# Reshaping a nanobody against a Helicobacter integrase domain

The target, an integrase DNA-binding domain-containing protein from Helicobacter sp. 13S00482-2: MTELEIKNAKPKEKDYFLSDIKGLRLLVHHLGYKYWQYRYTHQKRRKLINLGSYPHVSLLQARKKALEYQELILNH

The starting binder, a nanobody: EVQLVESGGGVVQPGGSLRLSCAASGSHSGDYLWAWYRQAPGKQRELVALIDSDDSAFSADSVKGRFTISRVNAKDTVYLQMNSLRPEDTALYYCYMFRFVGFSLSEYWGQGTLVTVSS

The site spans the target's strands and a helix. The binder's CDR3 lies against strand residues including Tyr35 and Asn50 and reaches Lys65 on the helix. CDR2 meets helical Tyr69, Leu72 and Ile73, along with strand residues Tyr40, His42 and Lys47. Numbering is sequential along each chain, rather than by an antibody scheme.

All structures and binding outcomes here are computed, not measured. Each candidate is compared with the template, the best design so far.

## What does Phe103 to Asn do in CDR3?

Result: Predicted affinity falls sharply. Phe103 rests against the target's His29, Leu31 and Tyr33, and its backbone hydrogen-bonds to Tyr35. With Asn, the complex cannot be modelled reliably. A small polar amide is probably a poor cover for this largely aromatic patch.

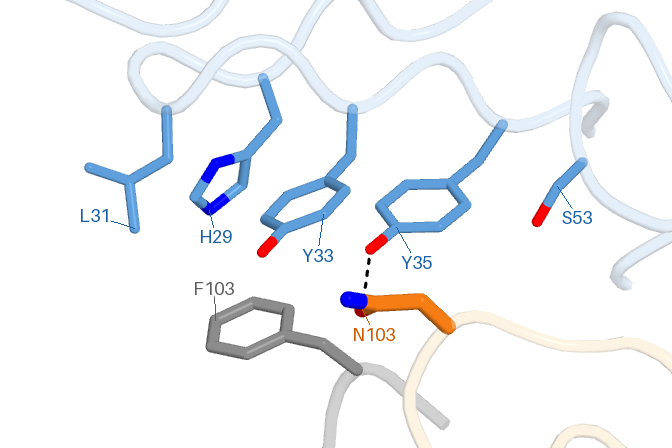
Phe103 to Asn, with the old side chain gray, the new one orange and target residues, including His29, Leu31, Tyr33 and Tyr35, blue. The close-ups each come from a single predicted structure, whose polar contacts are dashed; the discussion ignores those that don't recur across predictions.

## How does Leu50 to Phe fare in CDR2?

Result: It ranks better and becomes the template. Leu touches the target's Tyr69 and Leu72, while Phe also reaches Ile49 and Ile73, suggesting that the ring fills this hydrophobic space more completely. The binder's Leu33 and Tyr37 gain contacts with target Tyr69, and its Asp52 forms a salt bridge with Lys47, although its Phe98 loses target Gly52.

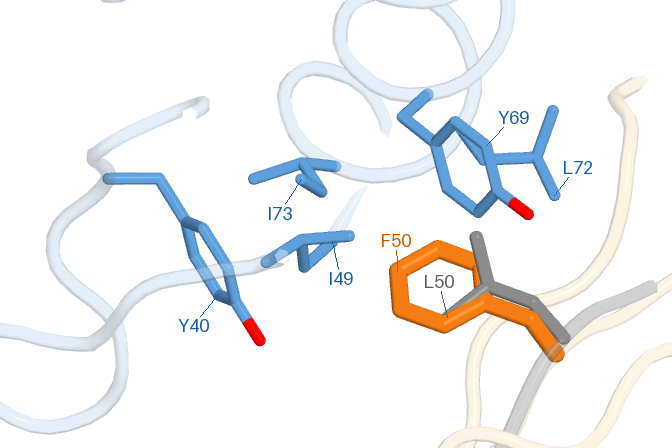
Leu50 to Phe among the target's Ile49, Tyr69, Leu72 and Ile73.

## What follows from Phe58 to Leu in CDR2?

Result: The mutation is predicted to be very harmful. Phe58 sits against the target's His42, Leu72, Ile73 and His76, and Leu yields no dependable pose. Both side chains are hydrophobic, so the ring's size and flat shape likely matter.

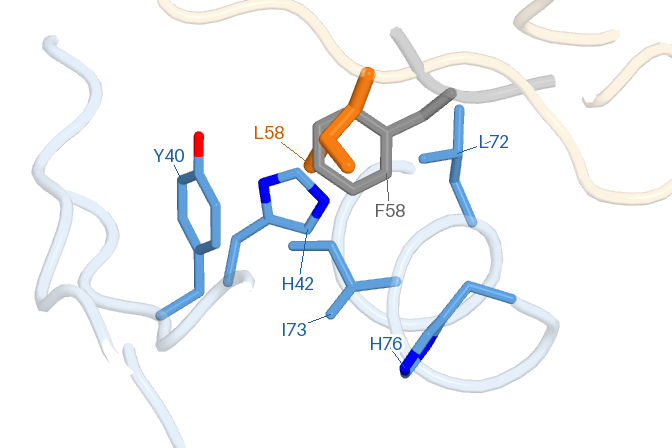
Phe58 to Leu beside the target's His42, Leu72, Ile73 and His76.

## What about Phe58 to Arg, Phe98 to Tyr and Phe103 to Asn?

Result: The modelled interaction gets much weaker, and the binder's placement becomes uncertain. Two rings disappear, while Phe98 in CDR3, previously against the target's Ile49 and Asn50, gains a hydroxyl. Asn103 is damaging alone, so the other mutations cannot be judged here.

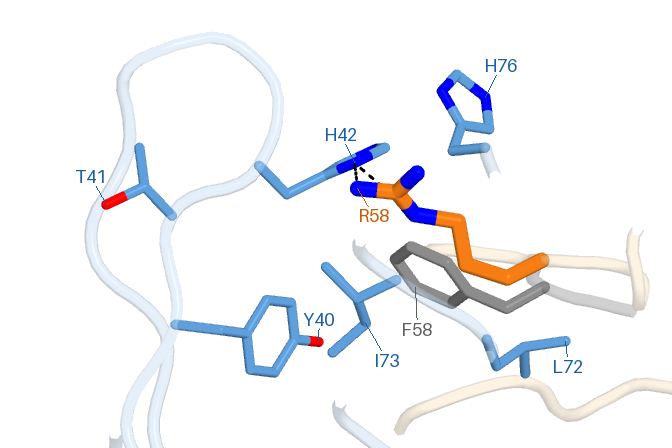
Phe58 to Arg near the target's Tyr40, His42, Leu72 and Ile73.

## What does Asp52 to Glu do in CDR2?

Result: It is predicted to impair binding. The binder's Asp52 hydrogen-bonds to target Tyr40 and pairs with Lys47, whereas Glu leaves the pose unresolved. The charge is unchanged, so the longer side chain may be hard to accommodate.

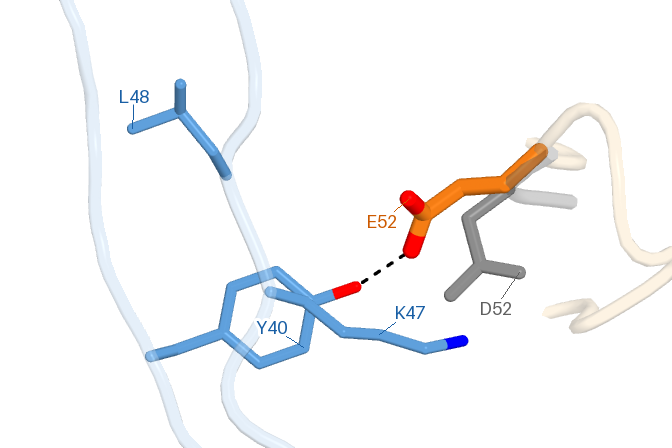
Asp52 to Glu beside the target's Tyr40 and Lys47.

## How do Ser56 to Asp, Ser59 to Glu and Phe100 to Gly fare?

Result: Predicted affinity rises, and all three mutations enter the template. In CDR2, Asp56 replaces a hydrogen bond to the target's Lys47 with a salt bridge and also touches His42. Position 59 remains peripheral, grazing target Leu72.

In CDR3, Gly100 gives up the ring's packing on target Tyr35 and Asn50. The binder's Phe98 regains target Gly52, while its Tyr37 loses Tyr69 and its Leu105 loses Asn50. The new charge pair may help, but no mutation is isolated.

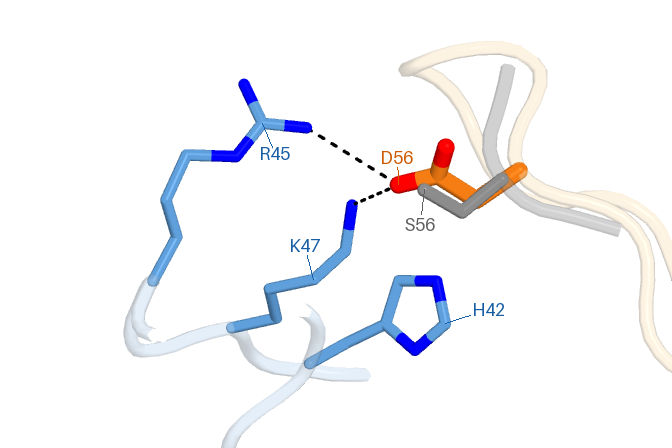
Ser56 to Asp near the target's His42, Arg45 and Lys47.

## What follows from Leu33 to Val, Phe58 to Arg and Glu59 to Ser?

Result: The candidate ranks far worse, with no trustworthy pose. Val shortens a CDR1 side chain that touches the target's Ile49 and Tyr69, Arg puts a charge in place of the Phe58 ring, and Ser alters a marginal contact. Losing the ring is a plausible cause, though the effects are entangled.

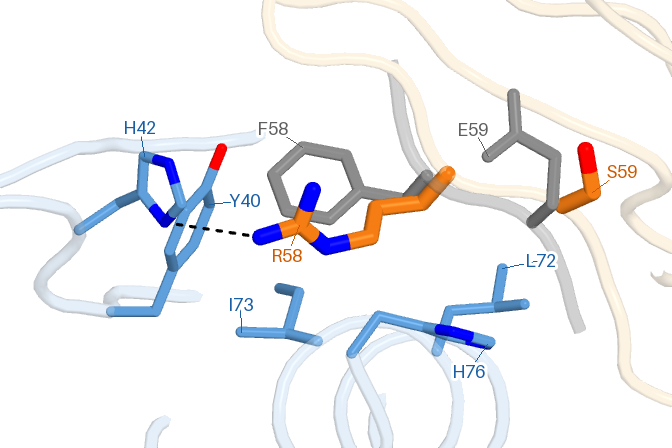
Phe58 to Arg and Glu59 to Ser near the target's His42, Leu72, Ile73 and His76.

## What does Asp56 to Glu do in CDR2?

Result: The modelled interaction gets weaker. Glu still touches the target's His42 but loses the salt bridge to Lys47. The shorter Asp apparently positions its charge better.

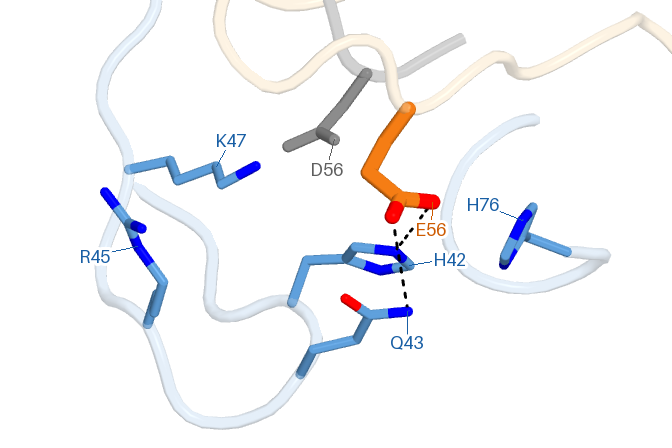
Asp56 to Glu near the target's His42, Arg45 and Lys47.

## What about Asp54 to Phe, Phe58 to Leu and Glu107 to Arg?

Result: The combination is predicted to impair binding severely, and no reliable complex emerges. Asp54 in CDR2 and Glu107 in CDR3 pair with the target's Lys47 and Lys65, respectively. Phe cannot form such a pair, and Arg could repel lysine, but Leu58 alone could account for the drop.

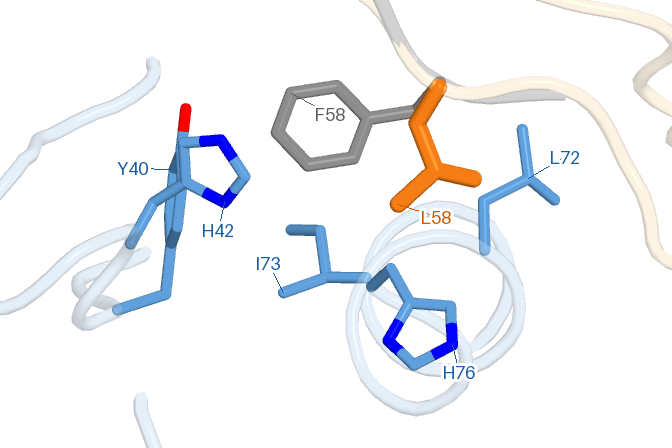
Phe58 to Leu, laid onto the earlier design's pose, near the target's His42, Leu72 and Ile73.

## How do Phe98 to Tyr, Leu105 to His and Glu107 to Asp fare in CDR3?

Result: They rank worse. Tyr98 keeps the target's Asn50 but loses Leu51 and Gly52. His105 keeps target Tyr35 and trades Gly52 for Asn50, while Asp107 only brushes Lys65, losing the salt bridge. The binder's Phe103 gains packing on Tyr35. Added polarity may suit this strand surface poorly, but the losses cannot be apportioned.

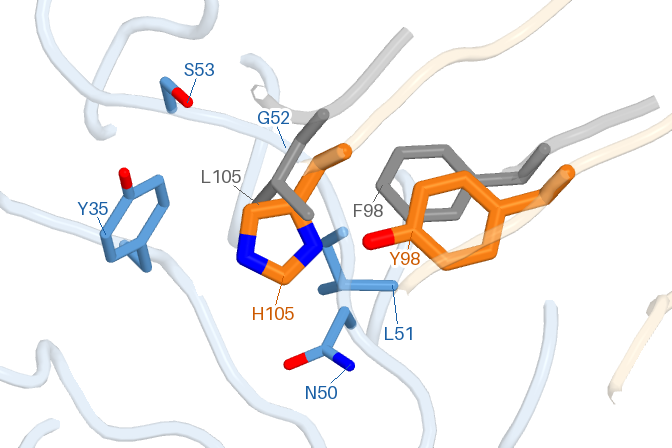
Phe98 to Tyr and Leu105 to His against the target's Tyr35, Asn50, Leu51 and Gly52.

## What follows from Phe50 to Leu, Phe58 to Leu and Phe103 to Tyr?

Result: Predicted affinity falls steeply, and the pose is uncertain. Both CDR2 rings facing the target's Leu72 and Ile73 are removed. Leu is the poorer choice at each position individually, so this says little about Tyr103 beside the target's His29, Leu31 and Tyr33.

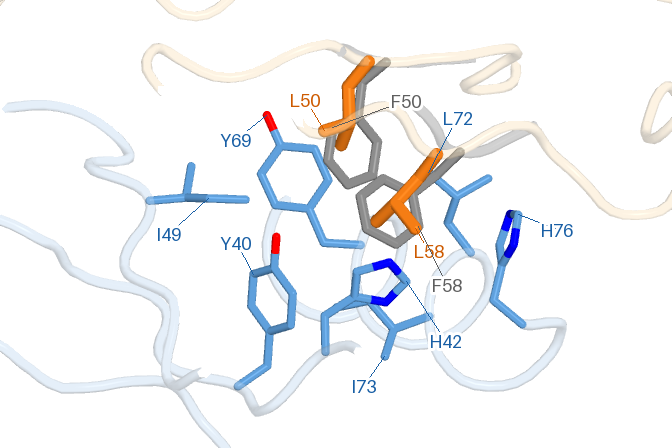
Phe58 to Leu and Phe50 to Leu near the target's Ile49, Tyr69, Leu72 and Ile73.

## What does Phe50 to Trp do in CDR2?

Result: It is predicted to be very harmful. Phe nestles among the target's Ile49, Tyr69, Leu72 and Ile73, but Trp gives no credible placement. With Leu also ranking below Phe, the space seems to suit a single ring.

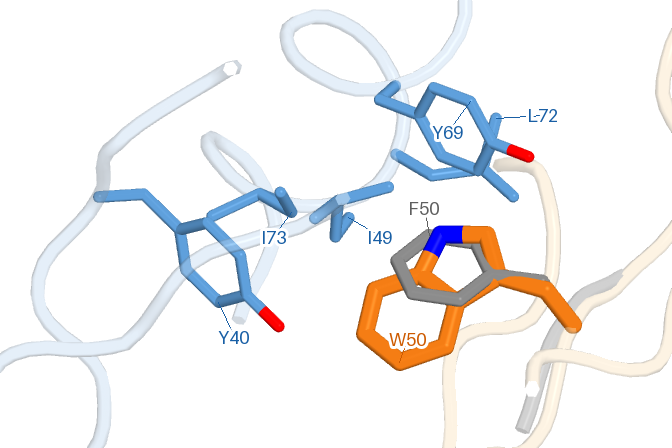
Phe50 to Trp, laid onto the earlier design's pose, among the target's Ile49, Tyr69, Leu72 and Ile73.

## What about Asp52 to Thr, Leu105 to Ile and Glu107 to Asp?

Result: The modelled interaction gets stronger, making this the template. Yet each mutated residue loses contact. Thr52 only grazes the target's Tyr40 and has no bridge to Lys47, Ile105 keeps target Tyr35 but loses Gly52, and Asp107 hardly reaches Lys65.

Elsewhere, the binder's Tyr96 gains a hydrogen bond to Lys65, and its Phe103 packs against Tyr35. These may compensate, but the contacts do not clearly explain the gain.

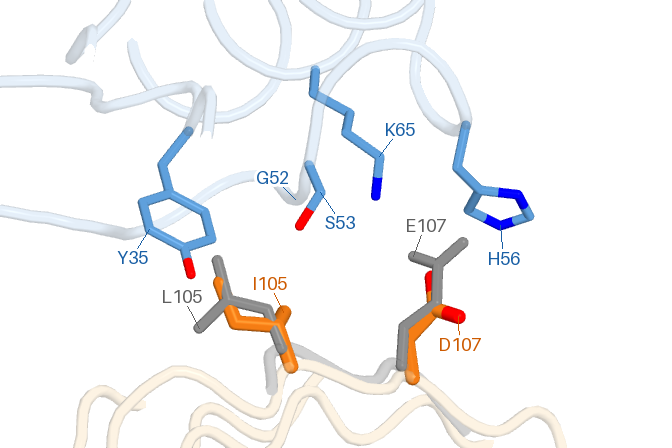
Leu105 to Ile and Glu107 to Asp near the target's Tyr35, Gly52 and Lys65.

## How does Leu33 to Arg fare in CDR1?

Result: It ranks worse. Arg keeps packing on the target's Tyr69 and hydrogen-bonds to it and to the Asn50 backbone, but loses Ile49. The binder's Tyr37 and Tyr96 also lose hydrogen bonds to target Glu68 and Lys65. The new bonds apparently do not repay these losses and the cost of confining a charge.

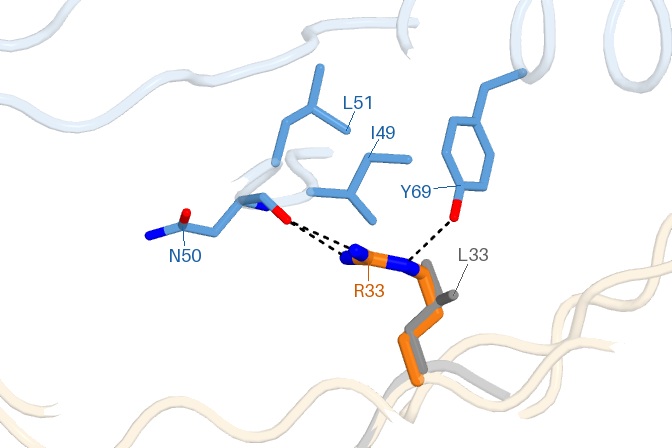
Leu33 to Arg beside the target's Ile49, Asn50 and Tyr69.

## What follows from Asp56 to Leu, Ala57 to Ile and Phe58 to Met in CDR2?

Result: Predicted affinity falls heavily, with no settled pose. Leu removes the charge paired with the target's Lys47, Ile adds bulk where the binder's backbone bonds to target His76, and flexible Met replaces the ring. Any of these could contribute.

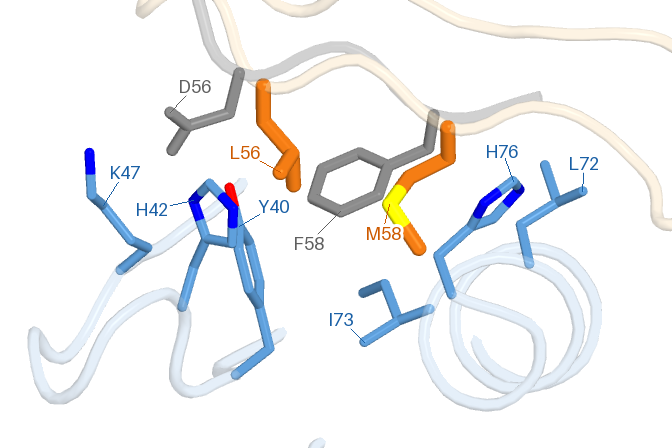
Phe58 to Met and Asp56 to Leu near the target's His42, Lys47, Leu72 and His76.

## What does Ile105 to Leu do in CDR3?

Result: It is predicted to be helpful and is carried forward. Leu keeps the target's Tyr35 and recovers Gly52, perhaps because it branches farther from the backbone. This reversal suggests that the earlier gain comes from Thr52, Asp107 or both, rather than Ile105.

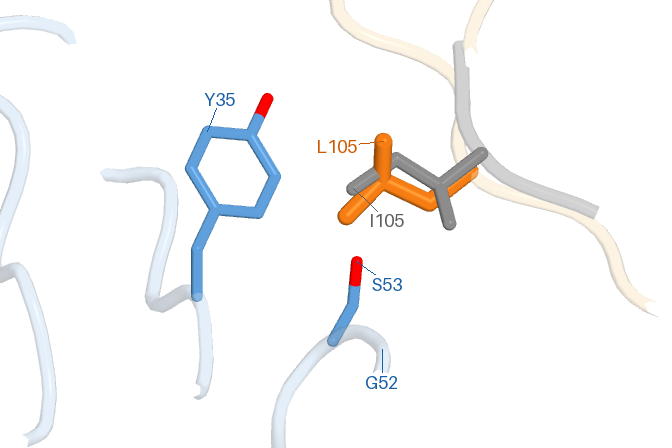
Ile105 to Leu beside the target's Tyr35, Gly52 and Ser53.

## How does Asp54 to Glu fare in CDR2?

Result: It is predicted to be harmless, with no clear gain, so Asp stays. Both acids form a salt bridge with the target's Lys47. This position seems to tolerate the extra length.

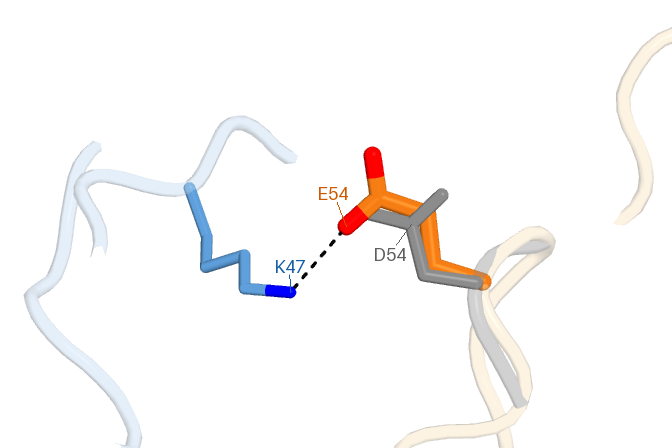
Asp54 to Glu beside the target's Lys47.

## What about Phe58 to Leu, Leu105 to Tyr and Asp107 to Gln?

Result: The modelled interaction gets far weaker. Leu58 retains the ring's target partners, and Tyr105 adds target Asn50 to Tyr35 and Gly52. Neutral Gln loses the salt bridge that Asp107 makes with Lys65 in this template.

The binder's Asp56 trades its Lys47 salt bridge for packing there and hydrogen bonds to target Tyr40 and His42, while its Phe103 loses the backbone bond to Tyr35. No single cause is isolated, but touching the same residues need not mean fitting them equally well.

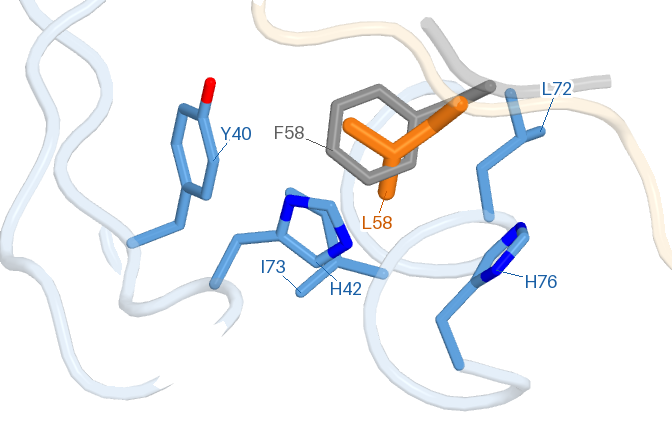
Phe58 to Leu against the target's His42, Leu72, Ile73 and His76.

## What does Leu105 to Ser do in CDR3?

Result: It ranks about the same, and the template keeps Leu. Ser touches the target's Tyr35 but not Gly52. The binder's Phe103 backbone bond moves from Tyr35 to target Ser53, and its Thr52 gains target Ile49. Since Ser and Ile both miss Gly52, that contact alone cannot explain Leu's advantage over Ile; Ile's shape may be the problem.

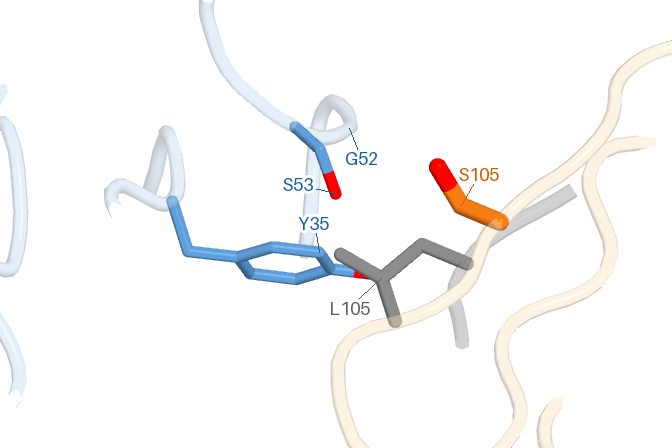
Leu105 to Ser beside the target's Tyr35, Gly52 and Ser53.

## Which design ranks best overall?

The best design is the template produced by Ile105 to Leu: EVQLVESGGGVVQPGGSLRLSCAASGSHSGDYLWAWYRQAPGKQRELVAFITSDDDAFEADSVKGRFTISRVNAKDTVYLQMNSLRPEDTALYYCYMFRGVGFSLSDYWGQGTLVTVSS

It ranks far better than the start and has a confidently predicted interface. Its net mutations are Leu50 to Phe, Asp52 to Thr, Ser56 to Asp, Ser59 to Glu, Phe100 to Gly and Glu107 to Asp.

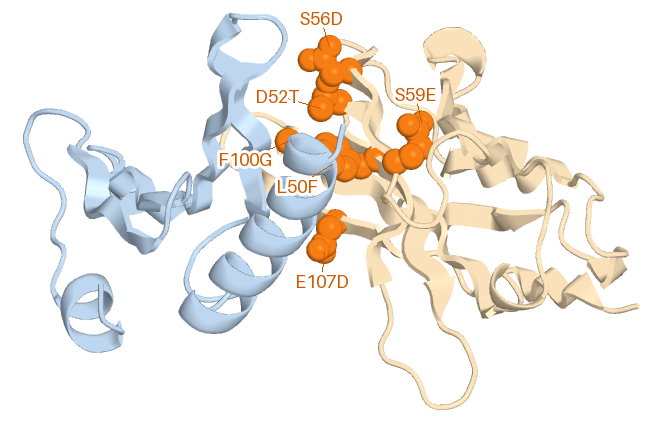
The final complex, with the target pale blue, the binder pale orange and side chains that differ from the start as orange spheres.

## What does this target want from a binder?

The predictions favor phenylalanine at binder positions 50 and 58, covering the target's helix around Leu72 and Ile73, and at 103, against its His29, Leu31 and Tyr33. The binder's Leu33, Leu47 and Phe98 supply further packing. Position 105 accepts Leu or Ser, and a ring at 100 is dispensable in the combination tested.

Around the target's Lys47, they favor Asp at binder position 56 and either acid at 54, while 52 needs no charge. The binder's Tyr96 and Asp107 engage target Lys65.

The predictions argue against Leu or Trp at binder position 50, Asn at 103, Arg at 33, Glu at 52 or 56, and Ile at 105. Every candidate that replaces Phe58 ranks far worse.